# Fitting a nanobody to Vibrio PrtN

Our nanobody covers a mostly helical surface of the pyocin activator protein PrtN from Vibrio, where acidic side chains lie beside a hydrophobic patch and a short stretch of loop. Nothing here has been measured: structures and effects on binding alike are computed.

The target: MNEQALKKRIVLVTQQYGAEIPVKNICQRYFNCSVKTANERIKARTFALPAFRTTGTNSGDFFVAAEDLAELIETQRANAKAEWEAANSIH

The starting nanobody: QVQLQESGGGLVQAGGSLRLSCAVSGIRFYLAVLYWYRQAPGKQRELVAIIDILGDTKYADSAKGRFTISRDNTKNTVYLQMDNLKPEDTAVYYCNARRLDTQYWGQGTQVTVSS

Folding the sequences together gives this model.
Amino acid sequence: MNEQALKKRIVLVTQQYGAEIPVKNICQRYFNCSVKTANERIKARTFALPAFRTTGTNSGDFFVAAEDLAELIETQRANAKAEWEAANSIH
Amino acid sequence: QVQLQESGGGLVQAGGSLRLSCAVSGIRFYLAVLYWYRQAPGKQRELVAIIDILGDTKYADSAKGRFTISRDNTKNTVYLQMDNLKPEDTAVYYCNARRLDTQYWGQGTQVTVSS
């Protein structure tokens, strides 16, 4: 069940951003930080998702895998739904 | 196979501090939500602290201001810093990792706070 939801999210994320997603395109929306801050966190190994370069240089953009972003989104959605259900369950 | 191993428990005087660690293997740690629970003798297991994938934290009222949950994704380890310990904090402390709908439990570490 949740694996199907993840598969659908992977498709949607990939359609929106590609299979390898530039961190600069998603850092504000999903991590509430500037690209400068995101890059600092990646270099310090404190960014929430693994990030990589595709160019082999120190100056290239960082990317994340669409699968990892999709799972982050689904995890946050599921947690929010659970909290919403707890707050709206009256017995 | 998923393994969670707590450490850092022990005997401490009231007002003291302990730092618990939980090393996690066998899952993608960076996509896990991490929890600390505790269970005192004769009581139900209770939630102490949560740290999510983004590093956002939540605490039980009994822990607020005294306990700090943190994570290190490079070491696949979640921590619980416990300050100003009270005898009421005496319990077995368990870490829990949740990925998707699956939860994984550690075996627990004993914390004993003497007056």

Numbering is sequential along each chain. Each variant is built on, and compared with, the best design so far, which we call the template. Substitutions are always in the nanobody, and their contact partners are always in PrtN.

## Tyr30 to Trp, Ile53 to Leu, Arg99 to Glu

Tyr30, in CDR1, rests on Leu49 and Pro50 and hydrogen-bonds to Asp68. Ile53, in CDR2, touches Leu72 and Thr75, while Arg99, in CDR3, forms a salt bridge with Glu71.

Looking at these substitutions, the predicted binding verdict is unfavorable. No reliable pose emerges. Glutamate may repel Glu71, but we cannot separate the three effects.

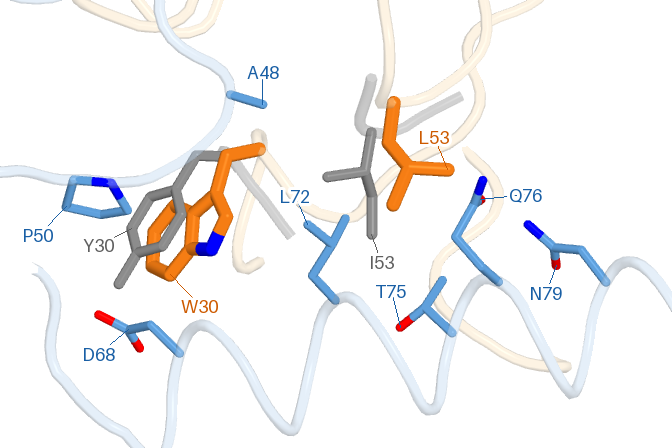
Tyr30 to Trp and Ile53 to Leu near PrtN's Asp68 and Leu72, with old side chains gray, new ones orange and target residues blue. In every panel, a dashed line is a polar contact in that particular model; the text counts only contacts that most of the models share.

## Leu31 to Asn, Leu54 to Ile, Leu100 to Glu

Leu31 and Leu100 both lean on Glu71, and Leu54 meets Phe31. This trio is worth a look, because it is predicted to impair binding. Its contacts are uncertain, though putting polar groups, one acidic, beside Glu71 plausibly costs packing.

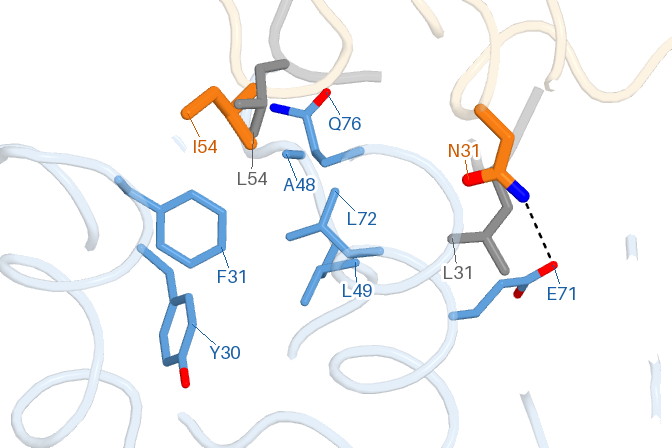
Leu54 to Ile and Leu31 to Asn near PrtN's Phe31 and Glu71.

## Arg28 to Phe, Val33 to Ile, Asp101 to Glu

Arg28 pairs with Asp68 and Glu71, Val33 grazes Thr75 and Asn79, and Asp101 hydrogen-bonds to Asn2. As for this variant, it is expected to bind more loosely. It cannot be placed with confidence, and losing arginine's salt bridges is one possible cause.

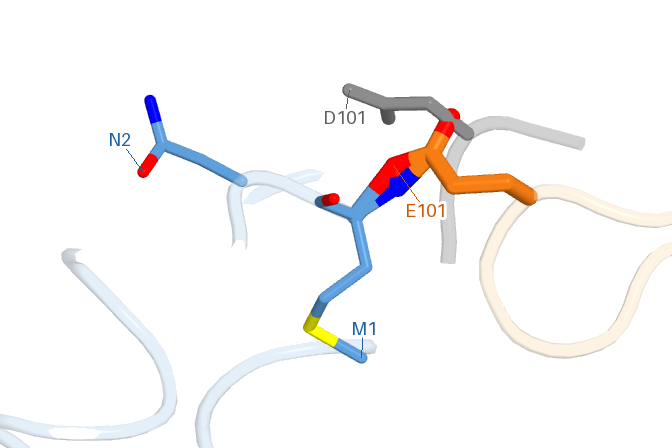
Asp101 to Glu near PrtN's Met1 and Asn2.

## Tyr30 to Phe, Arg99 to Lys

These conservative substitutions alter the partners of Asp68 and Glu71, respectively. The computed verdict is unfavorable, with no dependable pose. A ring and a positive charge both survive, so tyrosine's hydroxyl or arginine's broad guanidinium group may matter.

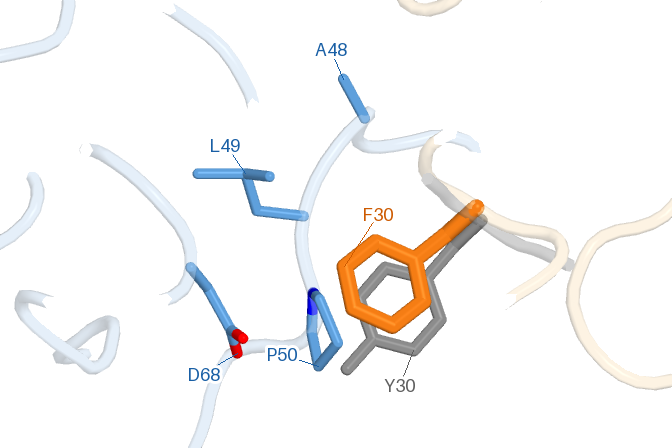
Tyr30 to Phe near PrtN's Pro50 and Asp68.

## Arg28 to Ser, Tyr30 to Gly, Leu54 to Ile

Arg28 and Tyr30 both engage Asp68, while Leu54 touches Phe31. The combination deserves attention because it weakens modelled binding. We have no trustworthy contacts, but stripping two large side chains from CDR1 could mask whatever position 54 contributes.

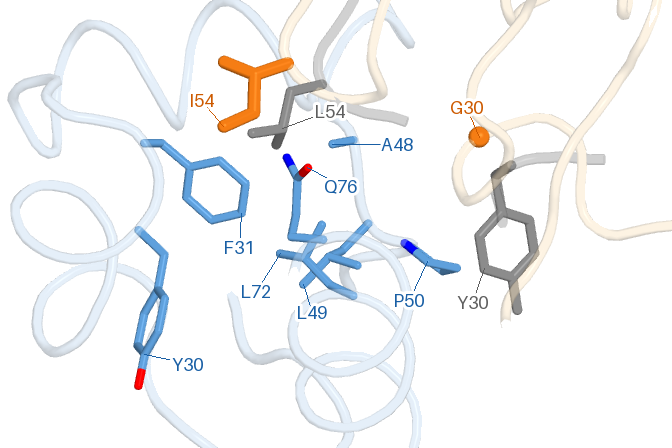
Leu54 to Ile and Tyr30 to Gly near PrtN's Phe31 and Pro50.

## Leu54 to Phe

Now only the leucine against Phe31 changes. On this nanobody, the prediction is looser binding. The pose is unresolved; although aromatic rings can stack, this one may be too bulky here.

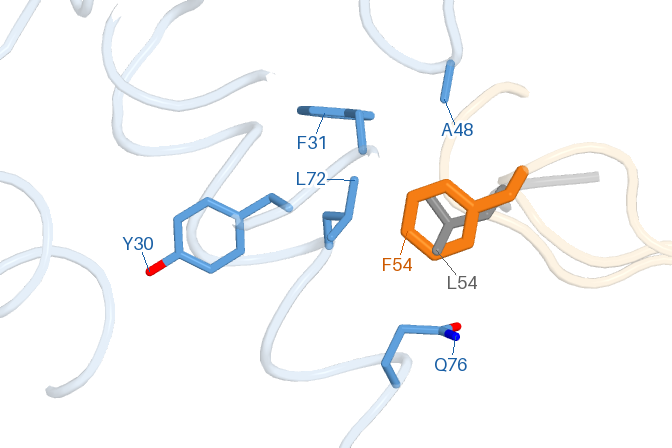
Leu54 to Phe near PrtN's Phe31 and Leu72.

## Val33 to Thr, Leu54 to Met, Asp101 to Phe

Val33 skims Thr75 and Asn79, Leu54 meets Phe31, and Asp101 hydrogen-bonds to Asn2. Taking these together, the predicted verdict is favorable, and this becomes the template.

Thr33 still makes only glancing contact, and Met54 keeps Phe31. Phe101 gives up the hydrogen bond but spreads across Asn2, Glu3 and Leu6, while the nanobody's Leu100 picks up Glu74. Broader packing may help, though no single substitution can take credit.

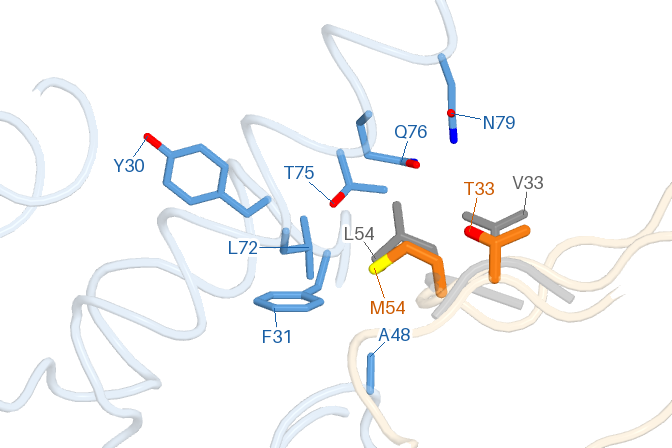
Leu54 to Met and Val33 to Thr near PrtN's Phe31, Thr75 and Asn79.

## Thr33 to Ile

Thr33 only brushes Thr75 and Asn79. This substitution is worth a look, because it impairs predicted binding. Ile33 settles against Thr75, so the contacts do not explain the loss. The template keeps threonine.

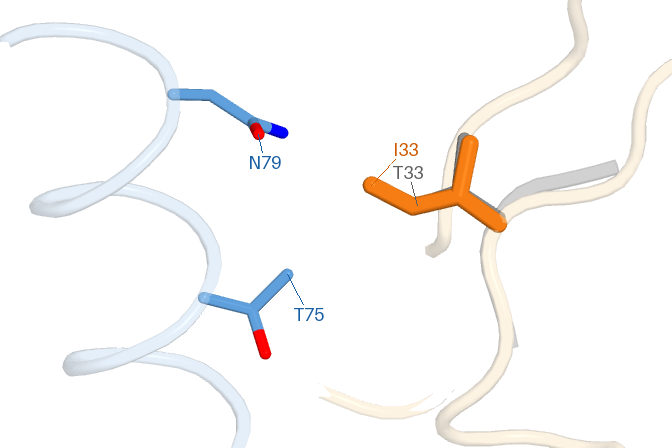
Thr33 to Ile near PrtN's Thr75 and Asn79.

## Tyr30 to Glu, Leu31 to Val, Lys58 to Arg

Tyr30 contacts Pro50 and Asp68, Leu31 touches Glu71, and Lys58 pairs with Glu83. As for this variant, it is expected to bind far more loosely. No convincing pose appears; replacing Asp68's hydrogen-bond donor with a like charge is a likely contributor.

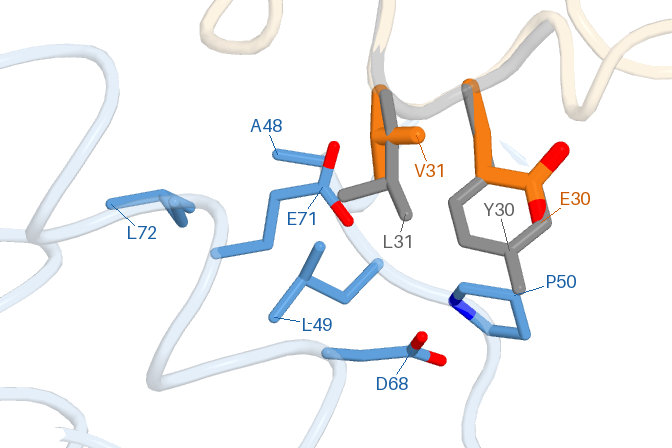
Tyr30 to Glu and Leu31 to Val, overlaid on the template's pose, near PrtN's Asp68 and Glu71.

## Thr33 to Ile, Met54 to Thr

Thr33 lies just within reach of Thr75 and Asn79, and Met54 rests on Phe31. Here the computed verdict is strongly unfavorable, and the placement uncertain. Since Ile33 alone costs less, small, polar threonine probably suits Phe31 poorly.

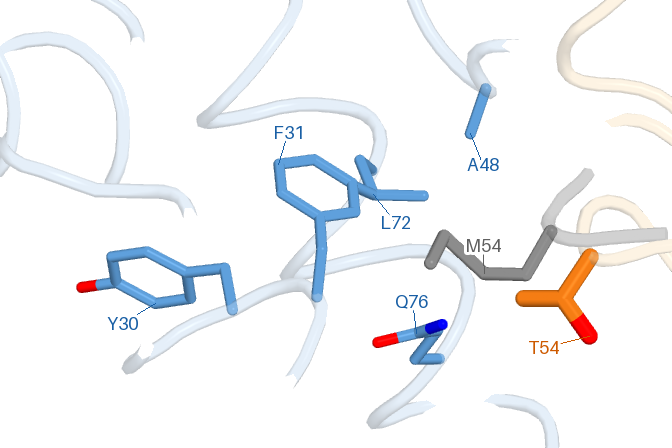
Met54 to Thr near PrtN's Phe31 and Leu72.

## Thr33 to Ile, Phe101 to Asp

Again we replace the threonine beside Thr75 and Asn79, now with a change to the ring covering Asn2, Glu3 and Leu6. This pair merits attention because it improves predicted binding, and it becomes the template.

Ile33 lies against Thr75, Gln76 and Asn79, and Asp101 recovers the Asn2 hydrogen bond. Elsewhere on the nanobody, Arg28 gains a salt bridge to Glu71, Leu31 adds Asp68 and Leu72, and framework Thr74 leaves Arg45.

Only position 101 distinguishes this variant from Thr33 to Ile alone, so alongside Ile33, aspartate is preferred to phenylalanine. Perhaps it lets the nanobody sit in a way that accommodates isoleucine.

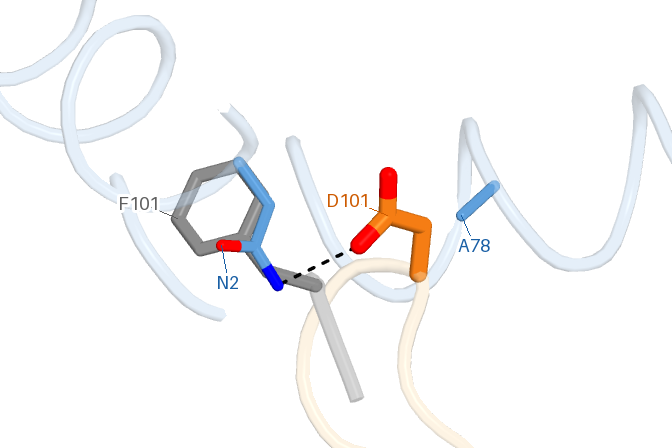
Phe101 to Asp near PrtN's Asn2 and Ala78, with the earlier nanobody overlaid on the variant's pose.

## Asp101 to His

Asp101 touches Asn2 and hydrogen-bonds to it. With histidine there, the nanobody is predicted to bind much more loosely. Lacking a reliable pose, we can only infer that a compact carboxylate fits this template better than a ring.

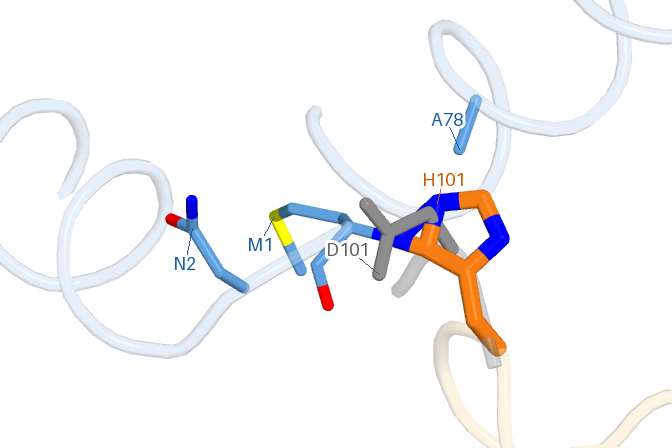
Asp101 to His near PrtN's Asn2 and Ala78.

## Ile53 to Val, Met54 to Leu, Arg99 to Tyr

Ile53 meets Leu72 and Thr75, Met54 touches Phe31 and Gln76, and Arg99 now bridges Glu3 and Glu71. Looking at this set, the modelled verdict is strongly unfavorable. The new contacts are unknown; lost charge pairing and reduced CDR2 packing could both contribute.

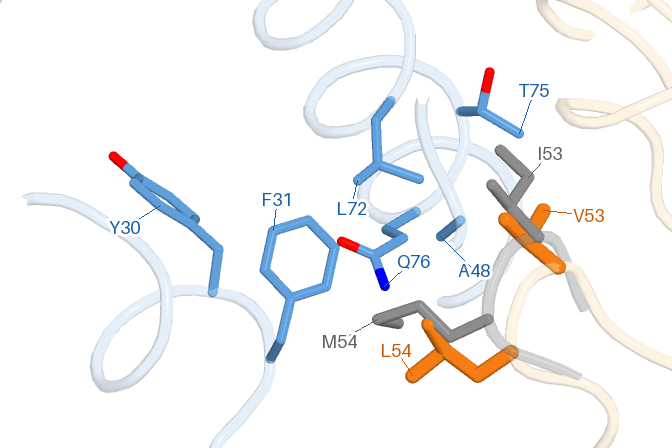
Ile53 to Val and Met54 to Leu near PrtN's Phe31, Leu72 and Thr75.

## Arg99 to Leu

This time only the arginine between Glu3 and Glu71 changes. The substitution is instructive because it sharply impairs predicted binding. No clear pose remains, and since leucine cannot form salt bridges, those interactions are probably important.

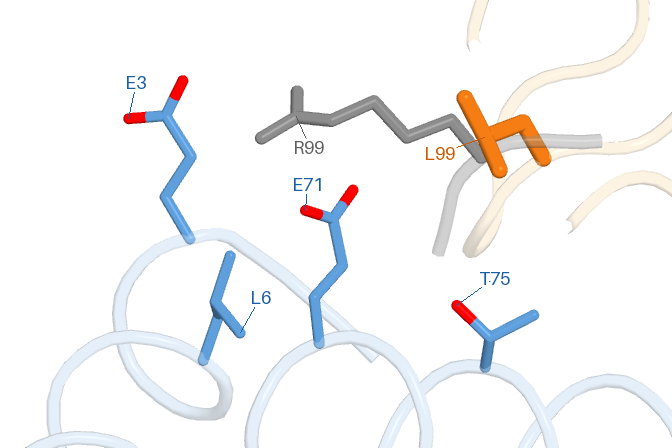
Arg99 to Leu near PrtN's Glu3 and Glu71.

## Arg28 to Leu, Arg99 to Asp, Leu100 to Phe

Between them, the arginines pair with Glu3, Asp68 and Glu71. Leu100 touches Asn2 and Leu6, and its backbone hydrogen-bonds to Thr75. For this variant, the expectation is far looser binding. Its placement is doubtful, plausibly because an acidic surface loses two positive partners and faces another acid.

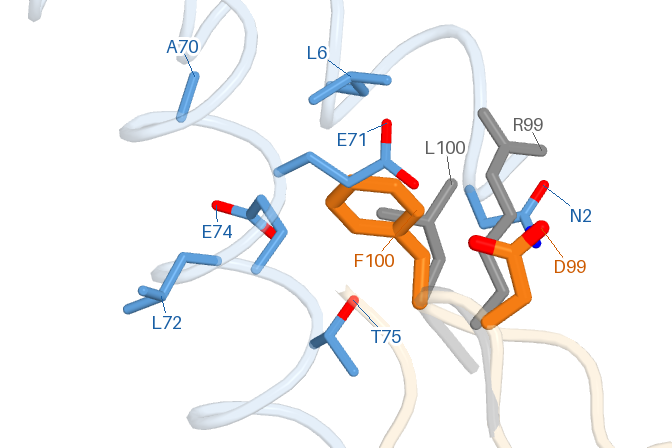
Leu100 to Phe and Arg99 to Asp, overlaid on the template's pose, near PrtN's Leu6 and Glu71.

## Met54 to Ile

Met54 lies against Phe31 and Gln76. Looking at this substitution, the predicted verdict is favorable, and it enters the template.

Ile54 keeps Phe31 but no longer packs against Gln76, so extra contact is not the explanation. A branched, less flexible side chain may cost less to hold in place. The earlier variants carrying Ile54 may have suffered from their other substitutions.

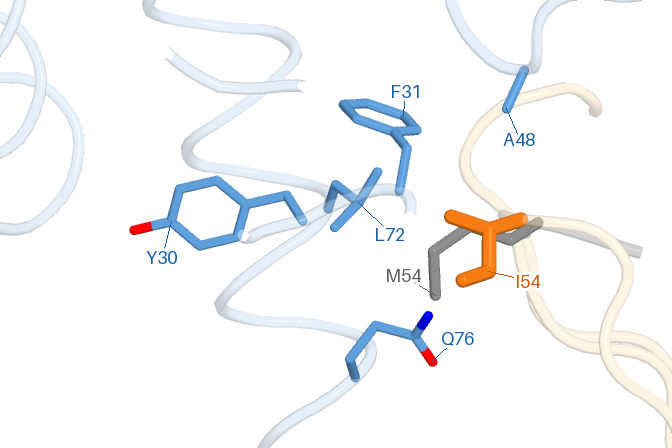
Met54 to Ile near PrtN's Phe31 and Gln76.

## What PrtN asks of a binder

The best design overall: QVQLQESGGGLVQAGGSLRLSCAVSGIRFYLAILYWYRQAPGKQRELVAIIDIIGDTKYADSAKGRFTISRDNTKNTVYLQMDNLKPEDTAVYYCNARRLDTQYWGQGTQVTVSS

It is predicted to bind far better than the start, with a confidently modelled interface, yet it differs only by Val33 to Ile and Leu54 to Ile.

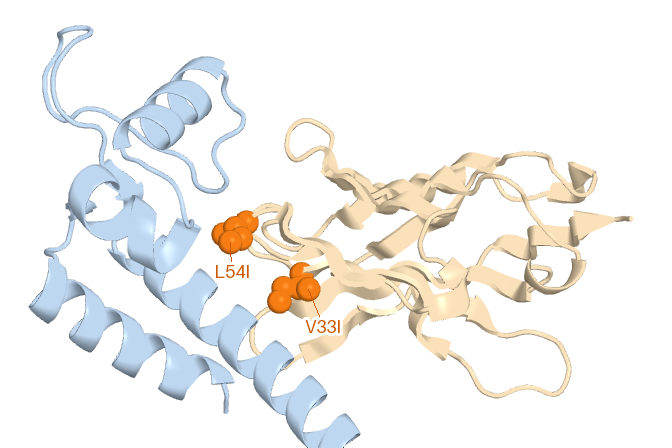
The whole complex, with PrtN pale blue, the nanobody pale orange, and its Ile33 and Ile54 side chains as orange spheres.

The predictions favor positive charge facing PrtN's acids: Arg99, the best-supported case, and Arg28 at Glu71, with Lys58 at Glu83. They favor aliphatic packing, with Leu31 and Ile53 on Leu72, Ile54 on Phe31, Leu100 on Leu6, and Ile33 along Thr75, Gln76 and Asn79 when Asp101 accompanies it.

They also favor hydrogen bonds from the nanobody's Tyr30 to Asp68 and its Asp101 to Asn2. Its Tyr35, Asp52 and Arg98 contact the helix around Gln76 and Asn79, although no variant tests them.

Finally, the predictions argue against leucine at nanobody position 99, phenylalanine or threonine at 54, and a ring at 101 alongside Ile33. Acids at 30, 99 and 100 look unpromising too, though that evidence comes only from combined substitutions.